# Design review: a nanobody against a bacterial single-strand binding protein

Target, a bacterial single-strand binding protein: MKQEMMNINANLVAEPIFSSFEKDGETVEVVNFALVKKYGKGKEYINCAAYGEKVETAKDFVKGDLIHIFGYFKEREKDGKTYKNFLVKSYNKIEKKENKEEE

Starting nanobody (VHH): QVQLVETGGGLVQPGGSLRLSCAASGFNVSHNFMGWARQVPGKGLEWVSRIYAYGKTSYQDSVKGRFTISRDNAKSTVYLQMNSLKPEDTAVYYCAKIFLDYGEPGYLWGQGTQVTVSS

Predicted starting complex, target first:
Amino acid sequence: MKQEMMNINANLVAEPIFSSFEKDGETVEVVNFALVKKYGKGKEYINCAAYGEKVETAKDFVKGDLIHIFGYFKEREKDGKTYKNFLVKSYNKIEKKENKEEE
Amino acid sequence: QVQLVETGGGLVQPGGSLRLSCAASGFNVSHNFMGWARQVPGKGLEWVSRIYAYGKTSYQDSVKGRFTISRDNAKSTVYLQMNSLKPEDTAVYYCAKIFLDYGEPGYLWGQGTQVTVSS
Repeated sequence: MKQEMMNINANLVAEPIFSSFEKDGETVEVVNFALVKKYGKGKEYINCAAYGEKVETAKDFVKGDLIHIFGYFKEREKDGKTYKNFLVKSYNKIEKKENKEEE
Repeated sequence: QVQLVETGGGLVQPGGSLRLSCAASGFNVSHNFMGWARQVPGKGLEWVSRIYAYGKTSYQDSVKGRFTISRDNAKSTVYLQMNSLKPEDTAVYYCAKIFLDYGEPGYLWGQGTQVTVSS
């Protein structure tokens, strides 16, 4: 399945989860977070992962923040079920109060 | 290689205090979501307290104000300070590293330490 790079804006569901694991003798940092995007009467939940130095961006995220993500979906099969993660290439919090910071 | 070892359990009278320690090896506790869970006799496993990377904490209602989770990054150790202990706090306490894998929760557990609150 080929990857499609996508830009998505969505709101943070809960505080991001930071962890690490060992791969090839190196520690790899990871942050996982879920976003929700509303459309019509429905909602879509997006499970995201960012790796390495990219985890730093998520340190100041709080529930409800509007987050822009750029990356692609990756799938894994387990016990006949398909699980999806959005692999983040870049992302940022969208500051809706930037034009009001002088206060 | 990667492991968690709990210590500090024991027998204590109601109203007493204990401090549990969870020594981590093979990773940095400061960069991880950590927690304490307990298994009360005759019941399943329940979360007691969690500490997020960068310091936010949470507690189950029955222990708020009595228990405090903390960590010492230099010692790679997570603590649970338990004050005003009650008989219902009797359980095996487990330390956990908490992570997500494709949206599914995963855990690395320690071996557990017994806490017994009894006259």

Numbering runs sequentially along each chain and follows no antibody scheme. Every structure and binding outcome here is computed, and none is measured.

The site centres on target residues Glu15 to Glu22, mostly a strand, whose backbone hydrogen-bonds with the binder's CDR1. CDR2 lies against target Glu15, Phe18 and Lys59, while CDR3 reaches from target Ile17 to the strand segments around Arg76 and Tyr83. Each mutant is made from the current lead, the best design so far, and is compared with it.

## 1. p.Ser30Lys

Predicted binding improves after p.Ser30Lys, and this mutant becomes the current lead. Neither serine nor lysine at this CDR1 position holds a lasting contact with the target, so the contacts leave the gain unexplained.

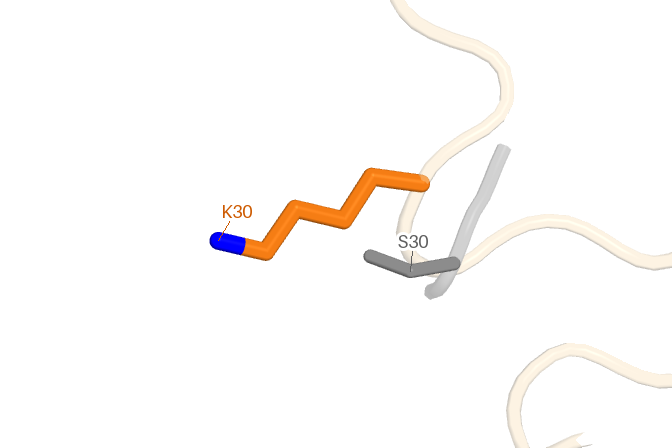
The p.Ser30Lys site, with the old side chain gray and the new one orange; target residues, blue in close-ups, are too distant to appear. Dashes in these pictures mark polar contacts in a single prediction; the text goes by what most predictions agree on, which may be fewer bonds.

## 2. p.Glu104Tyr

Consider p.Glu104Tyr: relative to the current lead, predicted affinity is sharply lowered. Glu104 in CDR3 rests against target Tyr83, whereas the mutant cannot be placed reliably on the target. An aromatic ring may be too bulky or rigid for this spot.

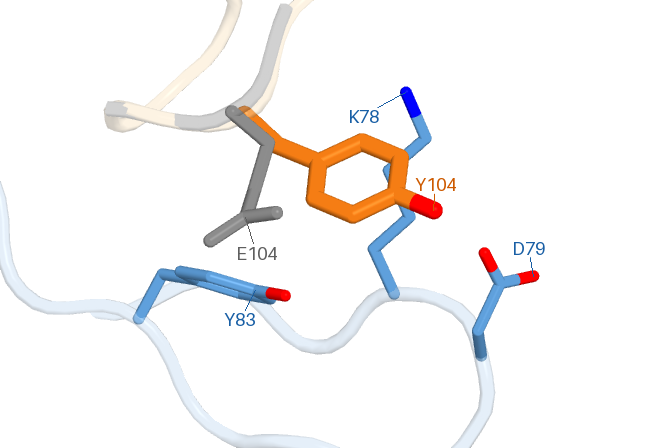
The p.Glu104Tyr replacement beside target Lys78, Asp79 and Tyr83.

## 3. p.Phe33Val

With p.Phe33Val in place, modelled binding is far weaker than for the current lead. Phe33 in CDR1 covers target Ile17 and shares a backbone hydrogen bond with target Phe18. Valine yields no dependable complex, suggesting that the backbone pairing needs the larger hydrophobic side chain beside it.

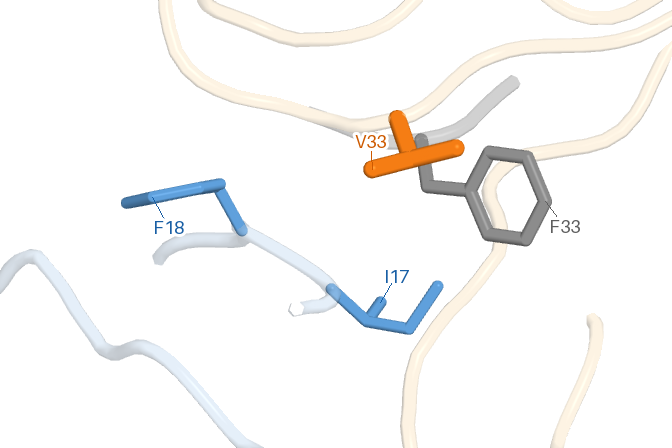
The p.Phe33Val replacement with target Ile17 and Phe18.

## 4. p.Asp101Glu

The binder carrying p.Asp101Glu is predicted to underperform the current lead by a wide margin. Asp101 in CDR3 forms a salt bridge with target Arg76; glutamate, one methylene longer, pairs with target Lys78 instead.

Binder Tyr102 gains a hydrogen bond to Arg76, but the other loops lose contacts: His31 its backbone bond to target Ser19, Tyr52 its packing against target Ile17, and Tyr54 its hydrogen bond to target Lys59. The longer reach probably shifts the whole binder, even though the charge is conserved.

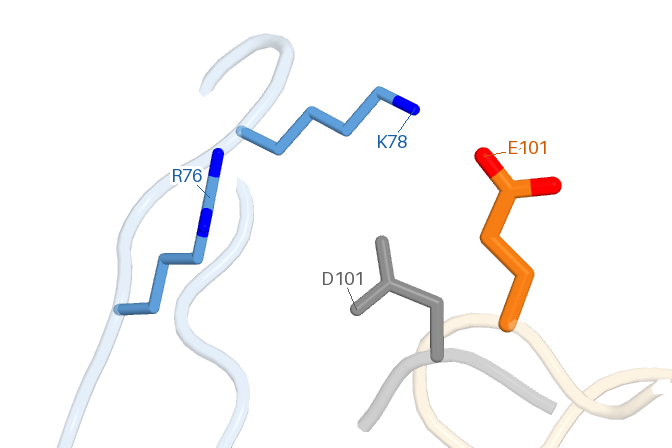
The p.Asp101Glu replacement with target Arg76 and Lys78.

## 5. p.Tyr54Ile

The p.Tyr54Ile mutant's affinity is estimated to be much lower than that of the current lead. Tyr54 in CDR2 lies against target Phe18 and Lys59 and hydrogen-bonds to the lysine. Isoleucine offers neither a ring nor a hydroxyl, which may be why no convincing binding mode emerges.

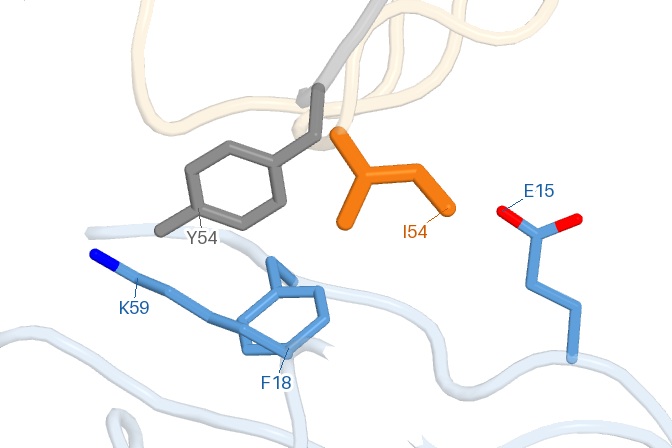
The p.Tyr54Ile mutant overlaid on the earlier pose, with target Glu15, Phe18 and Lys59.

## 6. p.Leu100Phe

The computed binding outcome for p.Leu100Phe, set against the current lead, is a large loss. Leu100 in CDR3 nestles against the target's Ile17 and Asn32. With phenylalanine the binder's placement is uncertain; the space plausibly suits a branched aliphatic chain better than a broad ring.

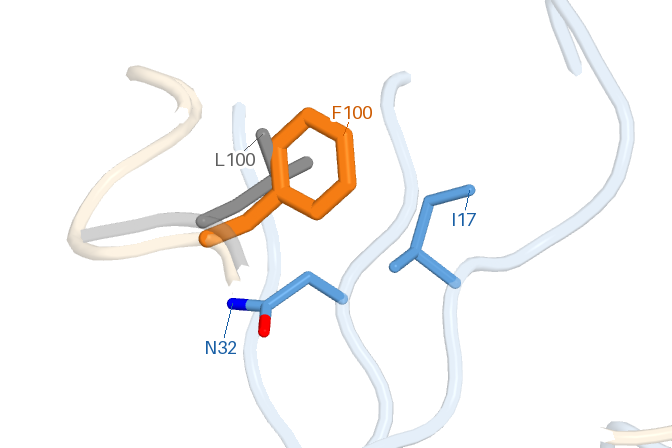
The p.Leu100Phe mutant overlaid on the earlier pose, with target Ile17 and Asn32.

## 7. p.Tyr102Thr

Predicted binding deteriorates severely after p.Tyr102Thr. Tyr102 in CDR3 spreads across target Glu75, Arg76, Tyr83, Lys84 and Asn85. Threonine keeps a hydroxyl but is probably too short to span this surface, and the mutant finds no well-defined position.

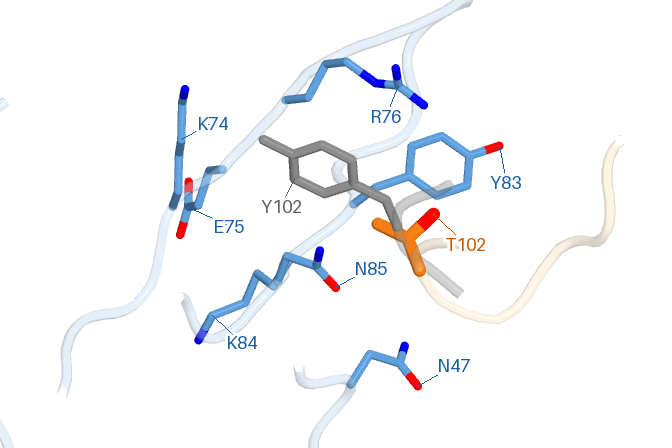
The p.Tyr102Thr mutant overlaid on the earlier pose, with target residues including Arg76, Tyr83 and Asn85.

## 8. p.Tyr52His

Consider p.Tyr52His: expected affinity is lowered relative to the current lead. Tyr52 in CDR2 leans on target Glu15 and Ile17. Histidine instead hydrogen-bonds to the backbone of target Pro16 and touches Phe18. The new contacts of this smaller, more polar ring apparently do not repay the lost packing.

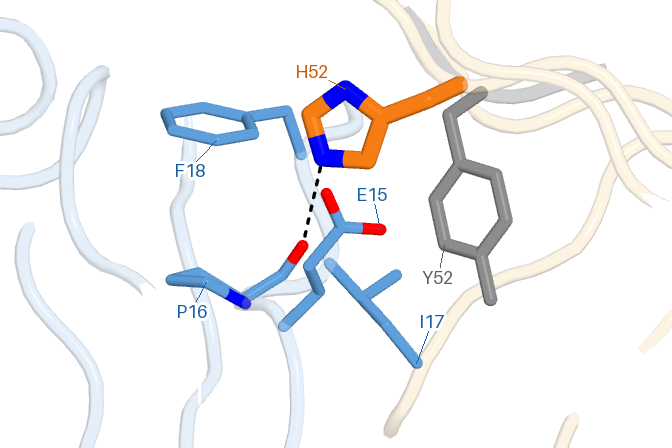
The p.Tyr52His replacement with target Glu15, Pro16, Ile17 and Phe18.

## 9. p.Phe27Tyr

With p.Phe27Tyr in place, predicted binding is much weaker than for the current lead. Phe27 in CDR1 only grazes target Glu22, yet an added hydroxyl leaves no trustworthy model of the complex. So faint a contact does not explain the loss; the ring may help to shape CDR1 itself.

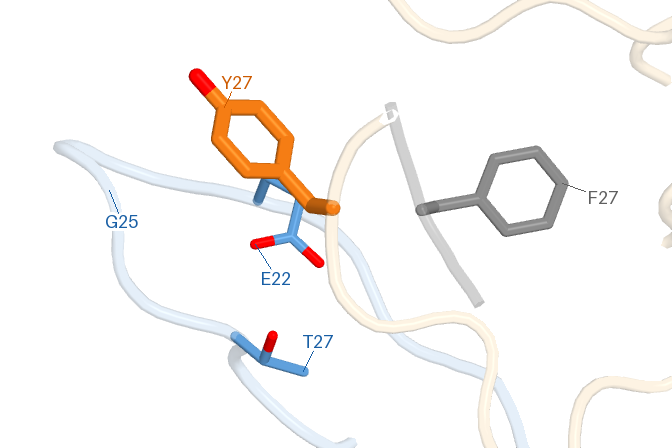
The p.Phe27Tyr mutant overlaid on the earlier pose, with target Glu22, Gly25 and Thr27.

## 10. p.Gly103Glu

Carrying p.Gly103Glu, the binder falls far short of the current lead in modelled binding. Gly103 in CDR3 just brushes target Asn47 and Asn85, and the mutant has no reliable fit. There may be no room for a side chain, or the loop may need backbone angles that favor glycine.

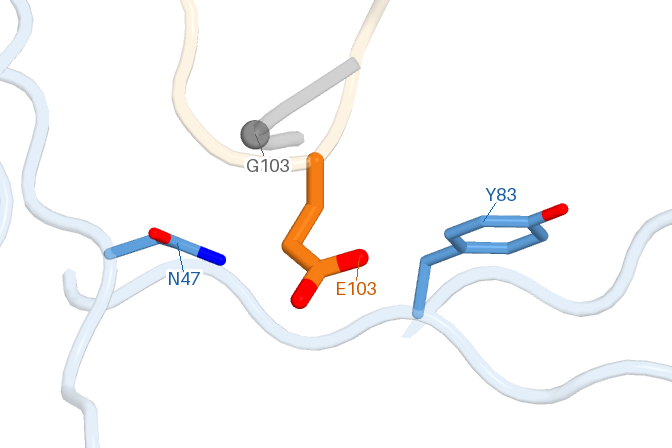
The p.Gly103Glu mutant overlaid on the earlier pose, with target Asn47 and Tyr83.

## 11. p.Glu104Gln

The p.Glu104Gln mutant's affinity is estimated to be higher than that of the current lead, and the replacement is carried forward alongside Lys30. Glutamine rests against target Tyr83 as glutamate does. Since the two are nearly identical in shape, the benefit plausibly comes from exchanging a negative charge for a neutral amide, which is less costly to shield from water.

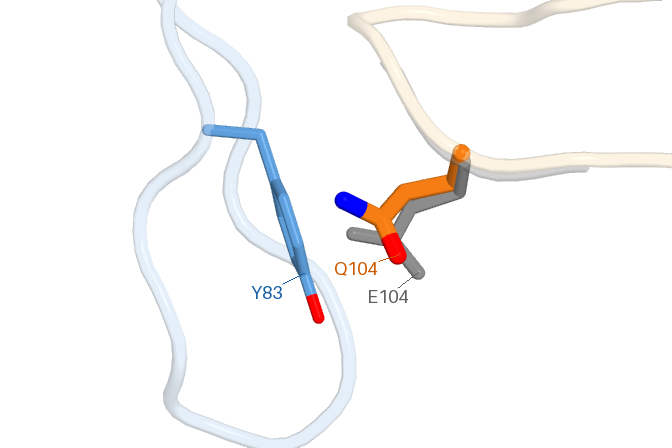
The p.Glu104Gln replacement beside target Tyr83.

## 12. p.Phe99Trp

The predicted binding outcome for p.Phe99Trp, compared with the current lead, is a gain. Phe99 in CDR3 makes only glancing contact with target Ser19, whereas tryptophan settles against target Phe21. The larger indole seems to reach aromatic surface that phenylalanine leaves unused. Trp99 joins Lys30 and Gln104 in the current lead.

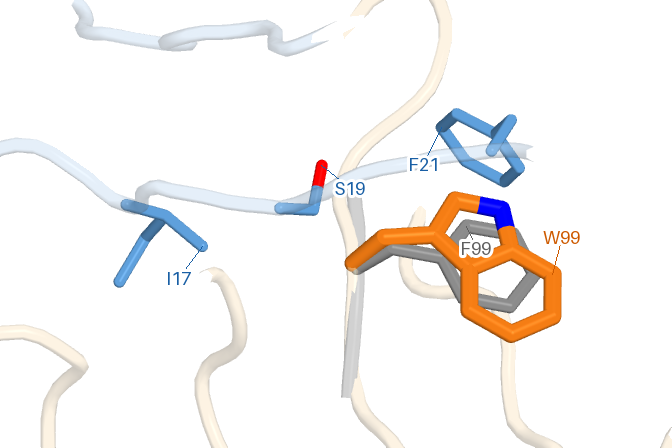
The p.Phe99Trp replacement with target Ile17, Ser19 and Phe21.

## 13. p.Gln104Trp

Computed binding deteriorates steeply after p.Gln104Trp. Tryptophan keeps glutamine's contact with target Tyr83 and adds packing against target Lys78, so the contacts alone do not account for the drop. Together with the tyrosine mutant, it suggests that this CDR3 position tolerates aromatic bulk poorly.

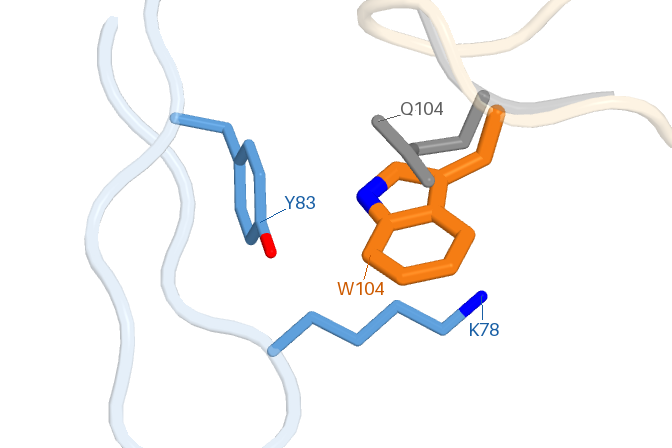
The p.Gln104Trp replacement with target Lys78 and Tyr83.

## 14. p.Lys97Ile

Consider p.Lys97Ile: against the current lead, predicted affinity is greatly lowered. Lys97 in CDR3 hydrogen-bonds to the backbone of target Ser20, while the shorter, nonpolar isoleucine keeps no persistent contact. Binder His31 also loses its backbone bond to target Ser19, its packing against Ser20 and its hydrogen bond to Glu29. The lysine therefore appears to help seat CDR1 along the strand.

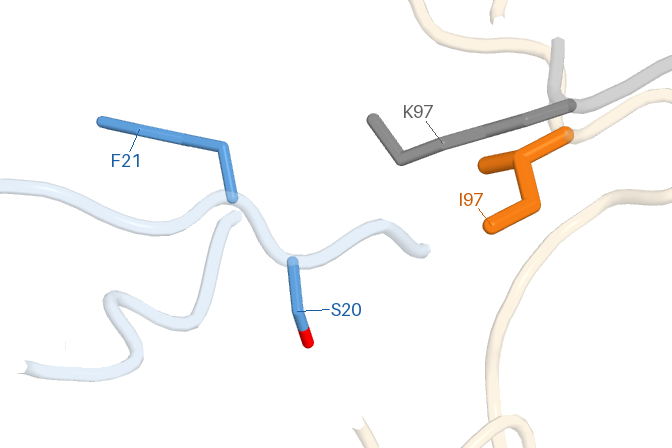
The p.Lys97Ile replacement with target Ser20 and Phe21.

## 15. p.Gly103Pro

With p.Gly103Pro in place, binding is expected to be far weaker than for the current lead. Glycine's light touch on target Asn47 and Asn85 gives way to an uncertain complex. Proline and glutamate are very different yet both fare badly, which points to a need for glycine's small size or flexibility in this part of CDR3.

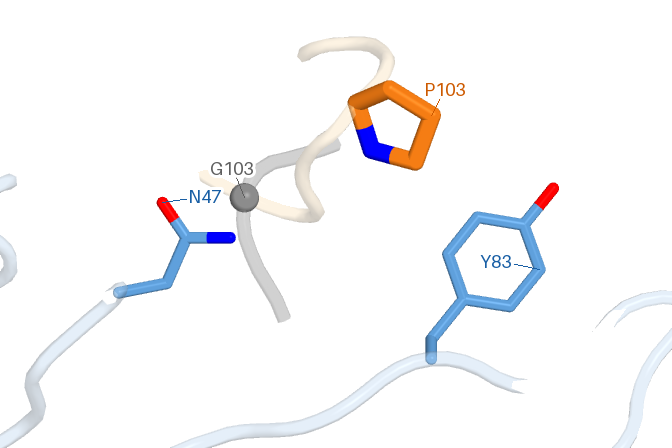
The p.Gly103Pro mutant overlaid on the earlier pose, with target Asn47 and Tyr83.

## 16. p.Lys56Asn

The binder carrying p.Lys56Asn roughly matches the current lead in predicted binding, and the replacement is not carried forward. Lys56 in CDR2 lies along target Glu15 and forms a salt bridge with it. Asparagine scarcely reaches Glu15, and binder His31 loses its packing against target Ser20. The bridge seems to add little, as is common for ion pairs open to water.

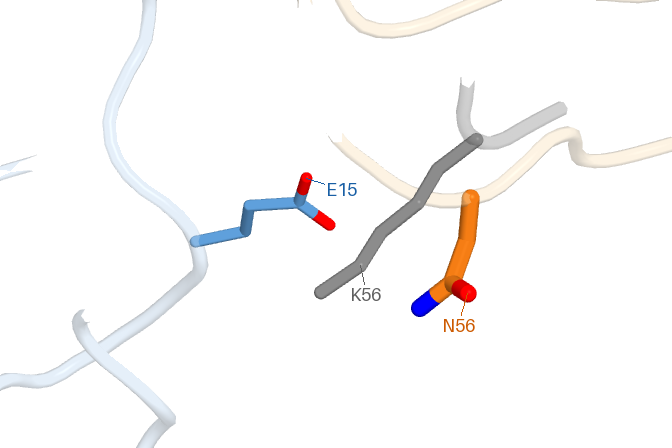
The p.Lys56Asn replacement beside target Glu15.

## 17. p.Asn32Tyr

The p.Asn32Tyr mutant's affinity is estimated to be far below that of the current lead. The binder's Asn32, in CDR1, sits against target Ser19 and hydrogen-bonds to both the backbone and the side chain of target Ser20. Tyrosine probably crowds the strand and cannot reproduce the compact amide's bonds; no credible bound arrangement results.

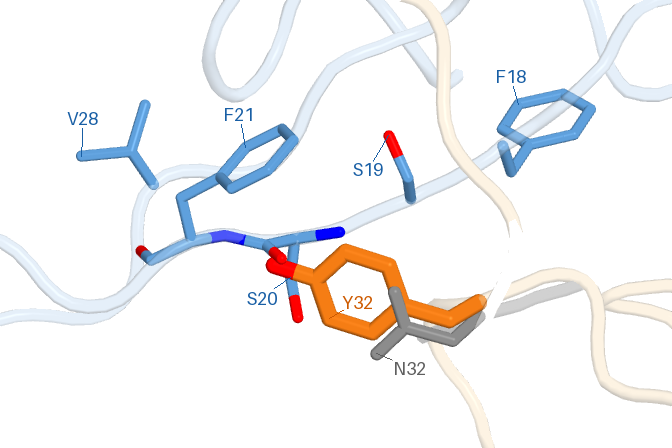
The p.Asn32Tyr mutant overlaid on the earlier pose, with target Phe18 to Phe21 and Val28.

## 18. p.Lys56Phe

The modelled binding outcome for p.Lys56Phe, with the current lead as reference, is a heavy loss. Phenylalanine still lies against target Glu15 but cannot form lysine's salt bridge. Because asparagine gives up that bridge at no clear cost, the likelier cause is a bulky nonpolar ring beside the carboxylate.

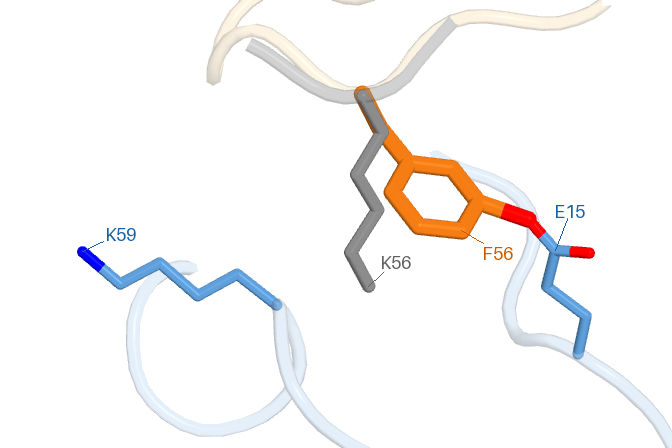
The p.Lys56Phe replacement, with the earlier binder overlaid on the new pose, near target Glu15 and Lys59.

## 19. p.Tyr52Trp

Predicted binding remains comparable after p.Tyr52Trp, so the current lead keeps tyrosine. Tryptophan preserves the CDR2 packing against target Glu15 and Ile17 that histidine gives up. A large aromatic face seems to matter more here than the hydroxyl.

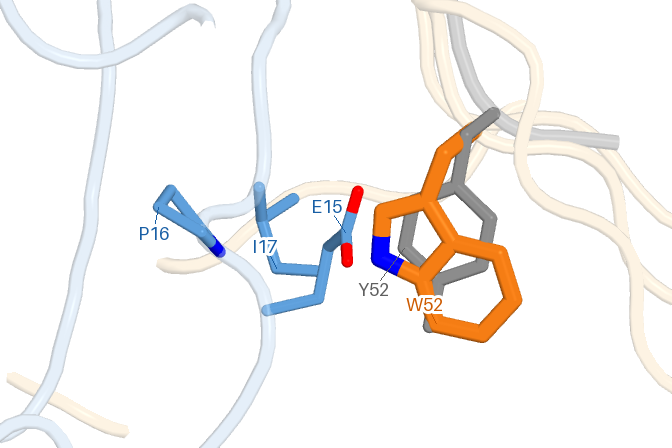
The p.Tyr52Trp replacement with target Glu15, Pro16 and Ile17.

## The best design and what the target favors

The best design of the series carries p.Ser30Lys + p.Phe99Trp + p.Glu104Gln. It is predicted to bind far better than the starting nanobody, and its interface is modelled with confidence.

Final sequence: QVQLVETGGGLVQPGGSLRLSCAASGFNVKHNFMGWARQVPGKGLEWVSRIYAYGKTSYQDSVKGRFTISRDNAKSTVYLQMNSLKPEDTAVYYCAKIWLDYGQPGYLWGQGTQVTVSS

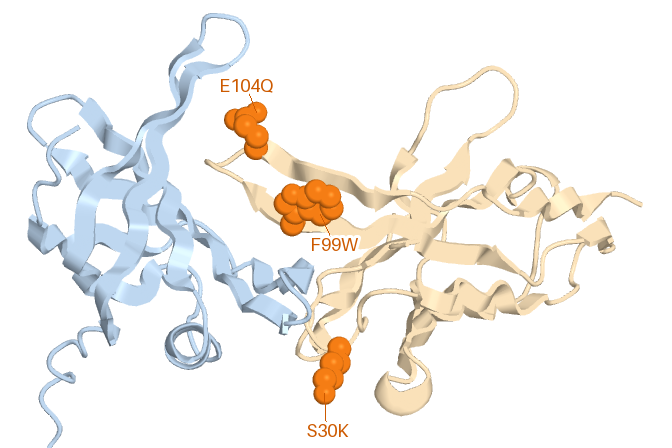
The whole final complex, with the target pale blue, the binder pale orange and the side chains that differ from the start as orange spheres.

The predictions favor a binder that follows the target strand from Phe18 to Ser20, using backbone bonds from His31 and Phe33 and the polar side chains of binder Asn32 and Lys97. Around that core they favor closely fitted packing: Phe33 and Leu100 on target Ile17, Tyr54 on target Phe18 and Lys59, Trp99 on target Phe21, and tyrosine or tryptophan at binder position 52.

Near target Arg76 and Tyr83, the preferred CDR3 has a short acid at 101, a broad tyrosine at 102, glycine at 103 and a neutral glutamine at 104. Elsewhere in the binder, lysine is favored over serine at 30, and either lysine or asparagine serves at 56.

The predictions argue against aromatic rings at binder positions 32, 56, 100 and 104, smaller side chains at 33, 52, 54 and 102, and a nonpolar one at 97. Conservative replacements also call for care, since an extra hydroxyl at 27 or an extra methylene at 101 is enough for a large loss in predicted binding.